Q: What is the target, and where does the binder sit?

A: It is a single-strand DNA-binding protein from Spiroplasma. The binder, a nanobody, sits where an acidic stretch borders aromatic and aliphatic side chains. Nothing here is measured: the structures are predicted, and each outcome reflects how a model rates the variant's interface.

Q: Here is the target: MNNVTIIGQIEGAPQLIYSSKDGNKKLYKFVLRVPRWSKAKENTVVNDYINVKIWNSVLGDEDDYFDQAYIAIEGRLVSFGITDSQNYGNELVANKIMQLN

And the starting nanobody: QVQLVESGGGLVQPGGSLRLSCAASGFDFERYNMNWYRQVPGQGLEWVTSIGRRGYINYADSVKGRFTVSRDNPKSTVSLQMNSLKPEDTGVYYCMARKGIFSSEKHWGQGTQVTVSS

Backbone model:
């Protein structure tokens, strides 16, 4: 079982990292900012910054996602990169997305 | 060819109201999400509100309850009703059109000055 559900805001601008020759398949990368539910030391909000990849087929109509939207993602964690040690990078690959406002 | 023109700015006392308008031309207005940003003195550009092509609306916390955005697709205009204005709302207000946050294309207006001062 590899399933993650997460809610946050897009941090910065999404980046197109792959496009097929006919333009029908596109892969986007973005960072999702997620505030932690931790005790607020010194009234400071701590955020997690989650790397997310999403195919355009999952996004649907890309034009529906306006600036500063809150989004919910259901997806899976996958490894990326080659490491020479016990440490692998992880990223969230989205299976579903919903704009929450 | 693409043009966004803001209007309705001015000088107003604290607690007053202004209505900004943004007239769009040169593109298919109905396919675009519309945005208001403001340049506050001493700070960078600050997002104020967005109104999506499907009618979803979001406001910055600092303006929620005081500002109301609307769009009129037949007239290719977006409006910002600003009530209960504060000195902190002073700045140059820009209208911006883009298809969405995943699109790199942005169209900006020239801005309209809003000054809230006694």
């Amino acid at each position: 079982m590899n399933n993650v559900t997460i809610i946050g805001q897009i941090e910065g601008a999404p980046q197109l990292i792959y496009s097929s020759k006919d333009g029908n398949k596109k892969l986007y990368k973005f960072v999702l900012r997620v505030p932690r539910w931790s005790k607020a030391k010194e009234n400071t909000v701590v955020n997690d910054y989650i790397n997310v990849k999403i195919w355009n087929s999952v996004l649907g109509d890309e034009d529906d996602y306006f600036d500063q939207a809150y989004i919910a993602i259901e997806g899976r964690l996958v490894s990326f990169g080659i490491t020479d040690s016990q440490n692998y990078g992880n990223e969230l690959v989205a299976n579903k997305i919903m704009q929450l406002n | 060819q693409v043009q966004l023109v803001e209007s309705g700015g001015g000088l107003v006392q604290p607690g007053g109201s202004l209505r900004l308008s943004c007239a769009a031309s040169g593109f298919d207005f109905e396919r675009y999400n519309m945005n208001w940003y403001r340049q506050v003195p001493g700070q960078g550009l600050e997002w104020v509100t967005s109104i999506g092509r499907r009618g979803y609306i979001n406001y910055a916390d600092s303006v929620k309850g005081r500002f109301t955005v609307s769009r009129d697709n037949p007239k290719s205009t977006v409006s910002l009703q600003m009530n209960s204005l504060k000195p902190e709302d002073t700045g140059v207000y820009y209208c911006m059109a883009r298809k969405g946050i995943f699109s790199s294309e942005k169209h900006w207006g020239q801005g309209t000055q809003v000054t809230v001062s006694s």

Numbering each chain sequentially, without an antibody scheme, what does the binder mutation p.Asn33Asp in CDR1 do?

A: It is predicted to diminish binding. Binder Asn33 hydrogen-bonds to the backbone of target Asp63 and rests against Phe66, whereas the variant cannot be placed reliably. Aspartate lacks the amide's hydrogen-bond donor and probably suffers repulsion from this acidic surface.

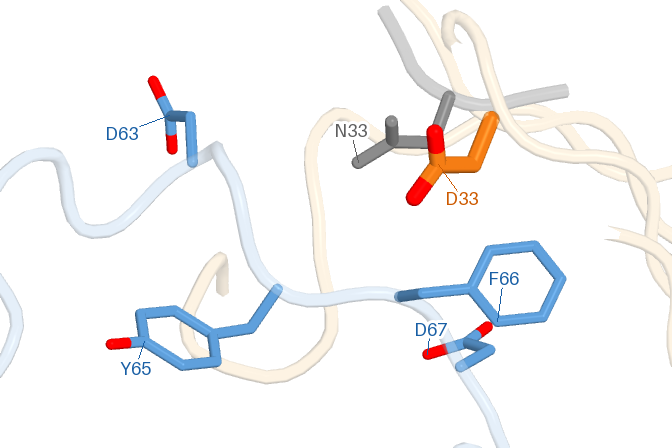
Close-up of p.Asn33Asp, with the old side chain gray, the new one orange, and target residues including Asp63 and Phe66 blue. Throughout, dashed lines are the polar contacts of just the one model drawn; a bond that most other predictions lack is treated as absent in the text.

Q: What about p.Ile101Leu in CDR3?

A: It scores below the starting design. Binder Ile101 touches target Ile10, Pro14, Tyr65 and Asp67, and shares a backbone hydrogen bond with Tyr65. With leucine the pose becomes uncertain. The two are similarly hydrophobic, so shape may matter here.

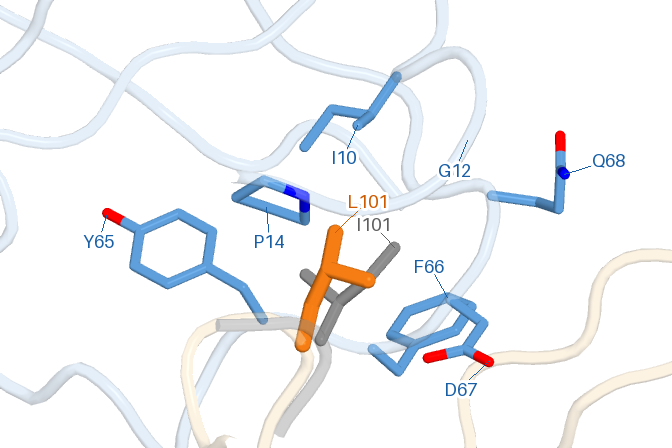
Binder p.Ile101Leu beside target Ile10, Pro14 and Tyr65.

Q: And p.Asn33Ser/p.Asn58Gly, in CDR1 and CDR2?

A: The pair is predicted to be neutral, so the starting sequence remains the working design. Hydrogen bonds to the target backbone at Asp63 and Gln68 disappear, and both smaller residues only graze the target. Binder Ile101 gains contact with target Phe66, which may compensate.

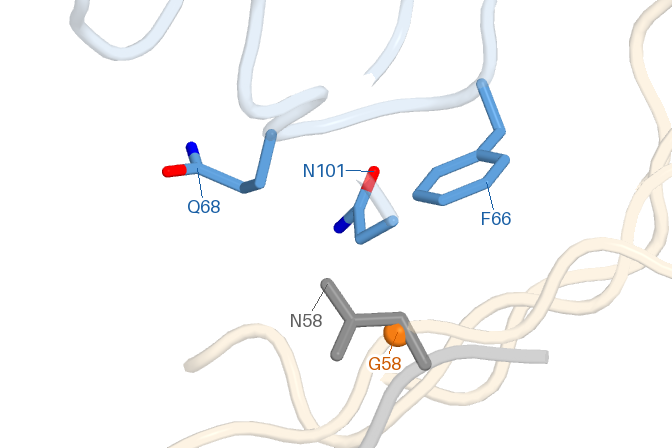
Binder p.Asn58Gly with target Phe66, Gln68 and Asn101.

Q: How does p.Asn33Trp fare?

A: This variant is less likely to bind, by the model, and has no dependable pose. A bulky indole may not fit where asparagine meets target Asp63 and Phe66.

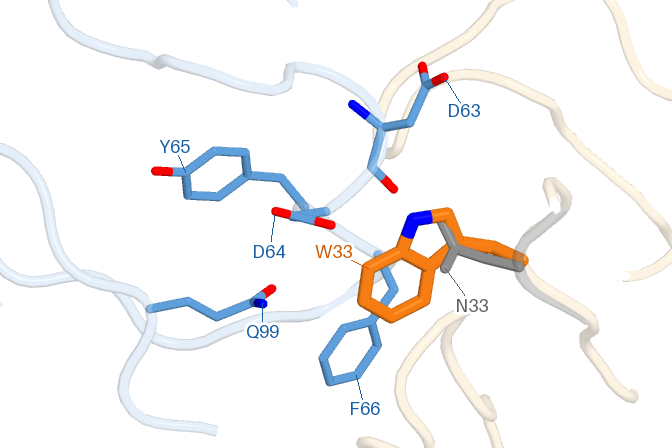
Binder p.Asn33Trp, laid onto the earlier pose, near target Asp63 and Phe66.

Q: What happens with p.Tyr56Phe/p.Phe102Arg, in CDR2 and CDR3?

A: The modelled interface deteriorates, leaving the pose uncertain. Binder Tyr56 ordinarily touches target Phe66 and Asn101, while binder Phe102 nestles among target Ile10, Pro14, Tyr28, Phe30, Leu59 and Tyr65. Putting a charge in that hydrophobic pocket is a plausible cost, though the two mutations are not separated.

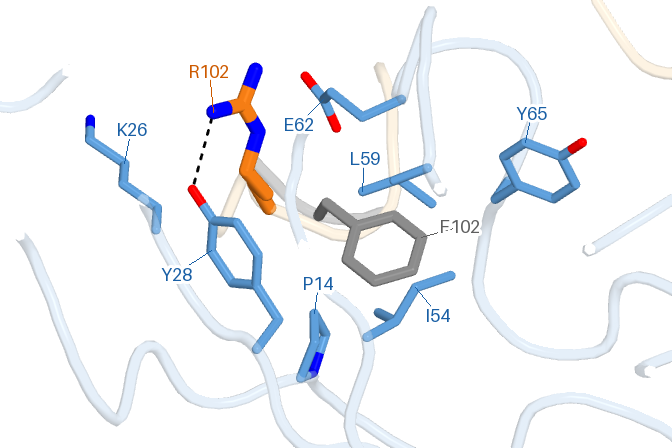
Binder p.Phe102Arg amid target Pro14, Tyr28, Leu59 and Tyr65.

Q: What about p.Tyr56Gly?

A: It is predicted to boost binding greatly, and this variant becomes the working design. Glycine gives up most of the ring's contact with target Phe66 and Asn101, and binder Asn58 also leaves Phe66. However, the backbone of binder Ile57 now hydrogen-bonds to target Asn101. Removing the ring may let CDR2 settle closer.

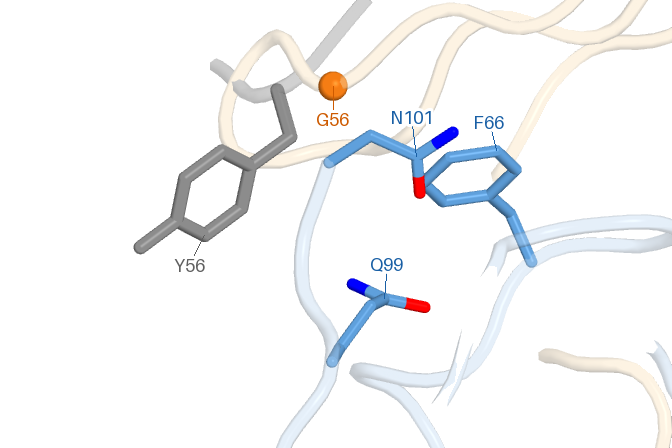
Binder p.Tyr56Gly with target Phe66, Gln99 and Asn101.

Q: Next door, what does p.Ile57Arg do?

A: It scores level with the working design and is not kept. The hydrogen bond to target Asn101 persists, presumably because it comes from the binder's backbone and needs no particular side chain.

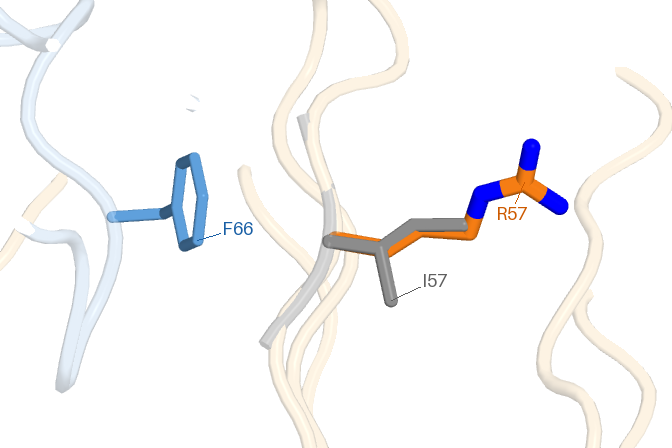
Binder p.Ile57Arg near target Phe66.

Q: And p.Ile57Thr/p.Lys99Arg, in CDR2 and CDR3?

A: The modelled interface improves, and both join the working design. Binder Thr57 keeps the backbone bond to target Asn101. Where lysine simply touches target Asp63, arginine adds a salt bridge. Binder Arg31 also gains a salt bridge to target Asp61 and contact with Asp63, while binder Tyr37 and Ile101 lose target Asp67. Better charge pairing may explain the gain, but neither mutation can be credited alone.

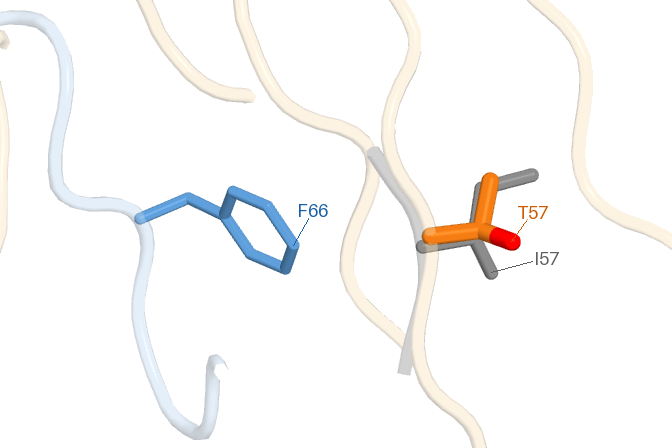
Binder p.Ile57Thr near target Phe66.

Q: What comes of p.Asn58Val/p.Lys106Ile?

A: The pair is predicted to be deleterious. Valine trades the hydrogen bond to target Gln68's backbone for packing against Phe66 and Gln68. Binder position 106, in CDR3, makes no lasting contact either way. Elsewhere, binder Arg98 loses packing with target Asp67 as Ile101 regains it, and binder Phe102 loses target Ile10. These shifts do not single out either mutation.

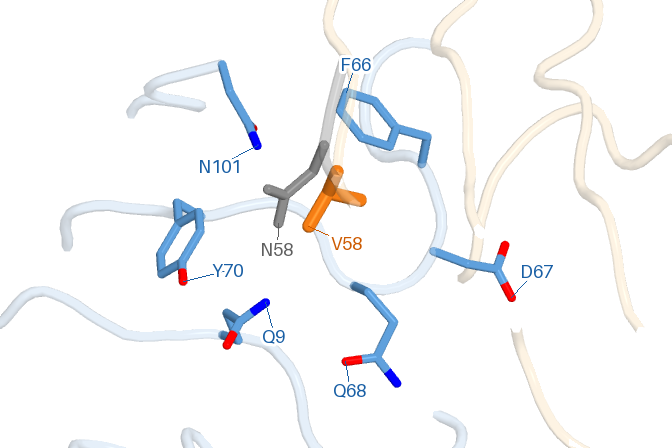
Binder p.Asn58Val beside target Phe66, Gln68 and Tyr70.

Q: How about p.Arg54Lys in CDR2?

A: Predicted binding is essentially unchanged, and arginine stays. Lysine loses some packing against target Asp64 but preserves the salt bridge, suggesting that charge is what counts here.

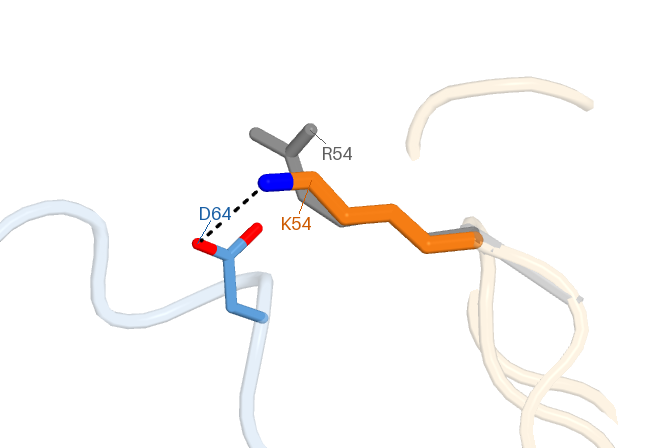
Binder p.Arg54Lys with target Asp64.

Q: What does p.Asn58Thr/p.Ile101Ala do?

A: It scores below the working design. Threonine touches target Phe66 and Gln68 without asparagine's hydrogen bond. Alanine retains contact with target Ile10 and the backbone bond to Tyr65, but no longer packs against Pro14 or Tyr65. Binder Arg31 also loses its salt bridges. Any of these losses could contribute.

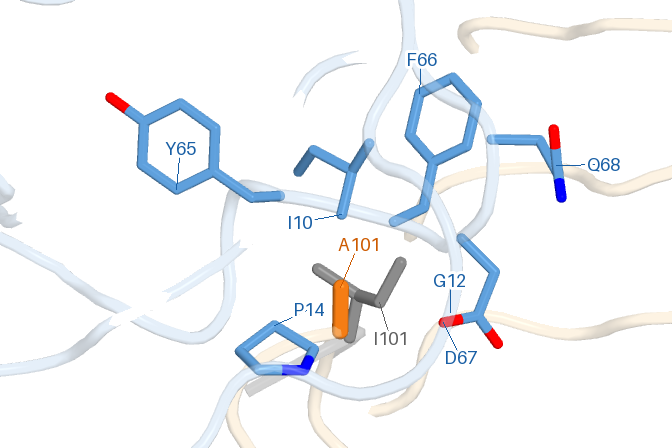
Binder p.Ile101Ala beside target Ile10, Pro14 and Tyr65.

Q: And p.Ser50Tyr in CDR2?

A: The modelled interface deteriorates sharply. Both side chains touch target Phe66, but tyrosine replaces serine's hydrogen bond to the backbone of target Asp67 with one to target Asn101. Binder Asn35 and Tyr37 pick up Asp67, while binder Arg31 loses its bridge to target Asp61, and binder Arg31 and Arg54 lose packing. The larger ring may shift the binder on the acidic stretch.

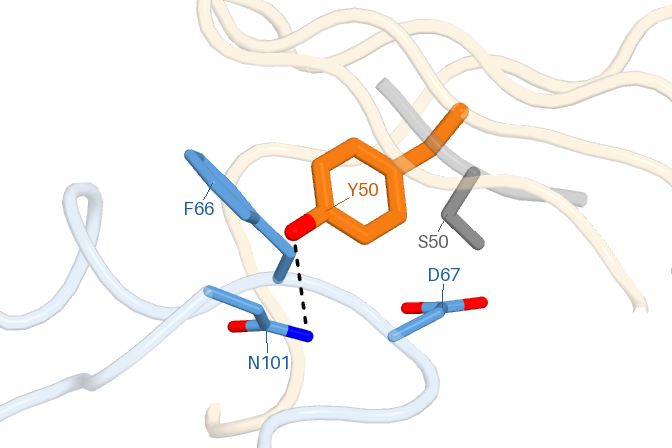
Binder p.Ser50Tyr with target Phe66, Asp67 and Asn101.

Q: What about p.Arg53Tyr/p.Ile101Ala?

A: By the model, this variant is far less likely to bind. In CDR2, Arg53 forms salt bridges with target Asp61 and Asp64; tyrosine offers only a hydrogen bond to Asp64 and contact with Asp63. Binder Ala101 keeps just its backbone bond to target Tyr65, and binder Arg31 again loses Asp61. Lost charge pairing and lost hydrophobic contact probably add up.

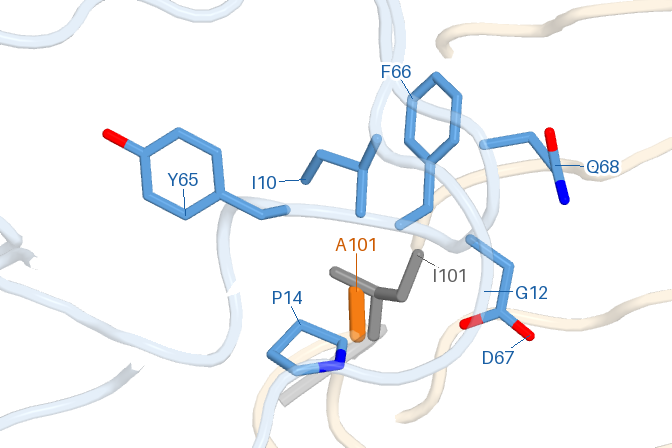
Binder p.Ile101Ala with target Ile10, Pro14, Tyr65 and Asp67.

Q: How does p.Arg31Trp/p.Phe102Tyr, in CDR1 and CDR3, fare?

A: It is predicted to be strongly deleterious, and no reliable pose emerges. Tryptophan cannot reproduce arginine's salt bridges to target Asp61 and Asp63, and tyrosine brings a hydroxyl to the hydrophobic pocket. Either or both could be responsible.

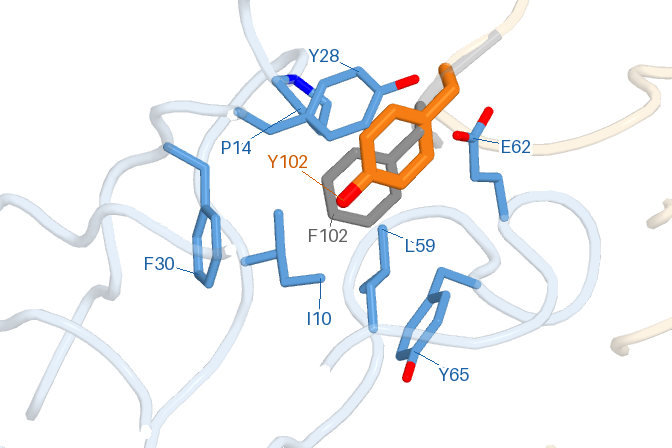
Binder p.Phe102Tyr amid target Tyr28, Phe30, Leu59 and Tyr65.

Q: What does p.Phe102Ile do?

A: It scores far below the working design. Isoleucine keeps target Pro14, Tyr28 and Leu59 and adds Glu62, but loses Ile10, Phe30 and Tyr65. Binder Arg31 and Arg98 lose contacts too. Hydrophobicity alone seems insufficient without the reach and flat shape of the phenyl ring.

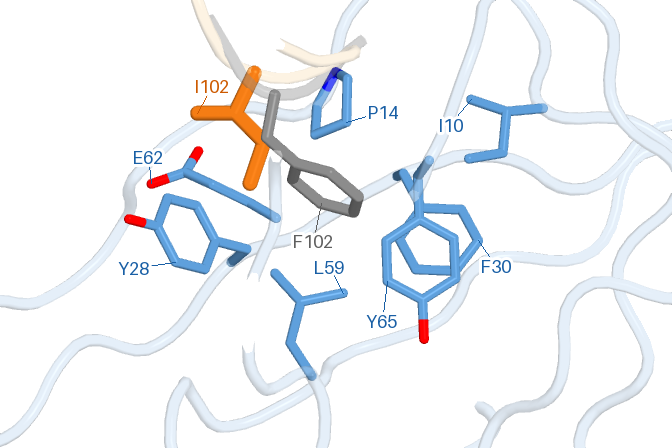
Binder p.Phe102Ile amid target Ile10, Pro14, Tyr28 and Phe30.

Q: And p.Arg54Lys/p.Asn58Val?

A: The pair is predicted to be neutral and is not kept. Lysine maintains the salt bridge to target Asp64. Valine exchanges the Gln68 hydrogen bond for packing against target Phe66, Gln68 and Tyr70, while binder Ser50 loses Phe66. Valine is thus tolerated here, so its earlier setback may reflect p.Lys106Ile or that particular combination.

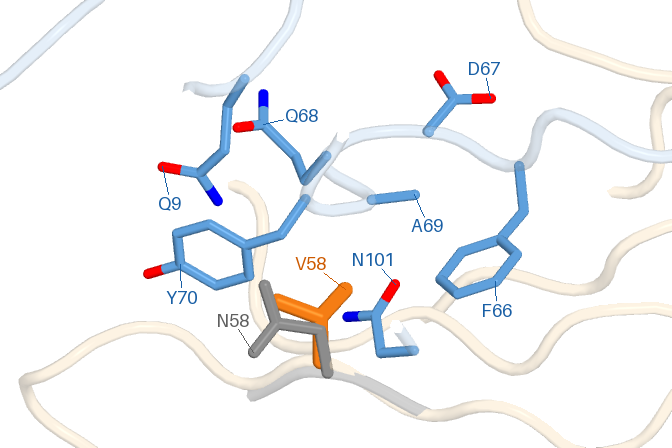
Binder p.Asn58Val with target Phe66, Gln68 and Tyr70.

Q: Which design is best overall?

A: The one carrying p.Tyr56Gly/p.Ile57Thr/p.Lys99Arg, which by the model is far more likely to bind than the start. Its sequence is: QVQLVESGGGLVQPGGSLRLSCAASGFDFERYNMNWYRQVPGQGLEWVTSIGRRGGTNYADSVKGRFTVSRDNPKSTVSLQMNSLKPEDTGVYYCMARRGIFSSEKHWGQGTQVTVSS

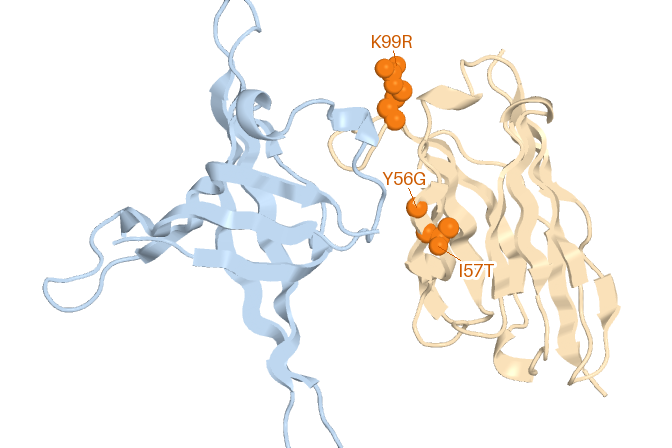
The final complex, with the target pale blue, the binder pale orange, and side chains that differ from the start as orange spheres.

Q: What does this target want from a binder?

A: The predictions favor a hydrophobic CDR3 anchor: Phe102 in the pocket lined by target Ile10, Pro14, Tyr28, Phe30, Leu59 and Tyr65, with binder Ile101 alongside. They also favor positive side chains at binder positions 31, 53, 54, 98 and 99, facing target Asp61, Asp63, Asp64 and Asp67. The best design has arginine at each, though lysine serves equally at 54.

Near target Phe66, they favor compact binder residues: Asn33, Ser50 and especially Gly56, with the backbone at 57 bonding to target Asn101. The side chains at 57 and 58 appear more flexible in identity. The predictions argue against bulky rings at 33 and 50, tyrosine at 56, an acid at 33, and reshaping the anchor at 101 or 102, even with another hydrophobic residue.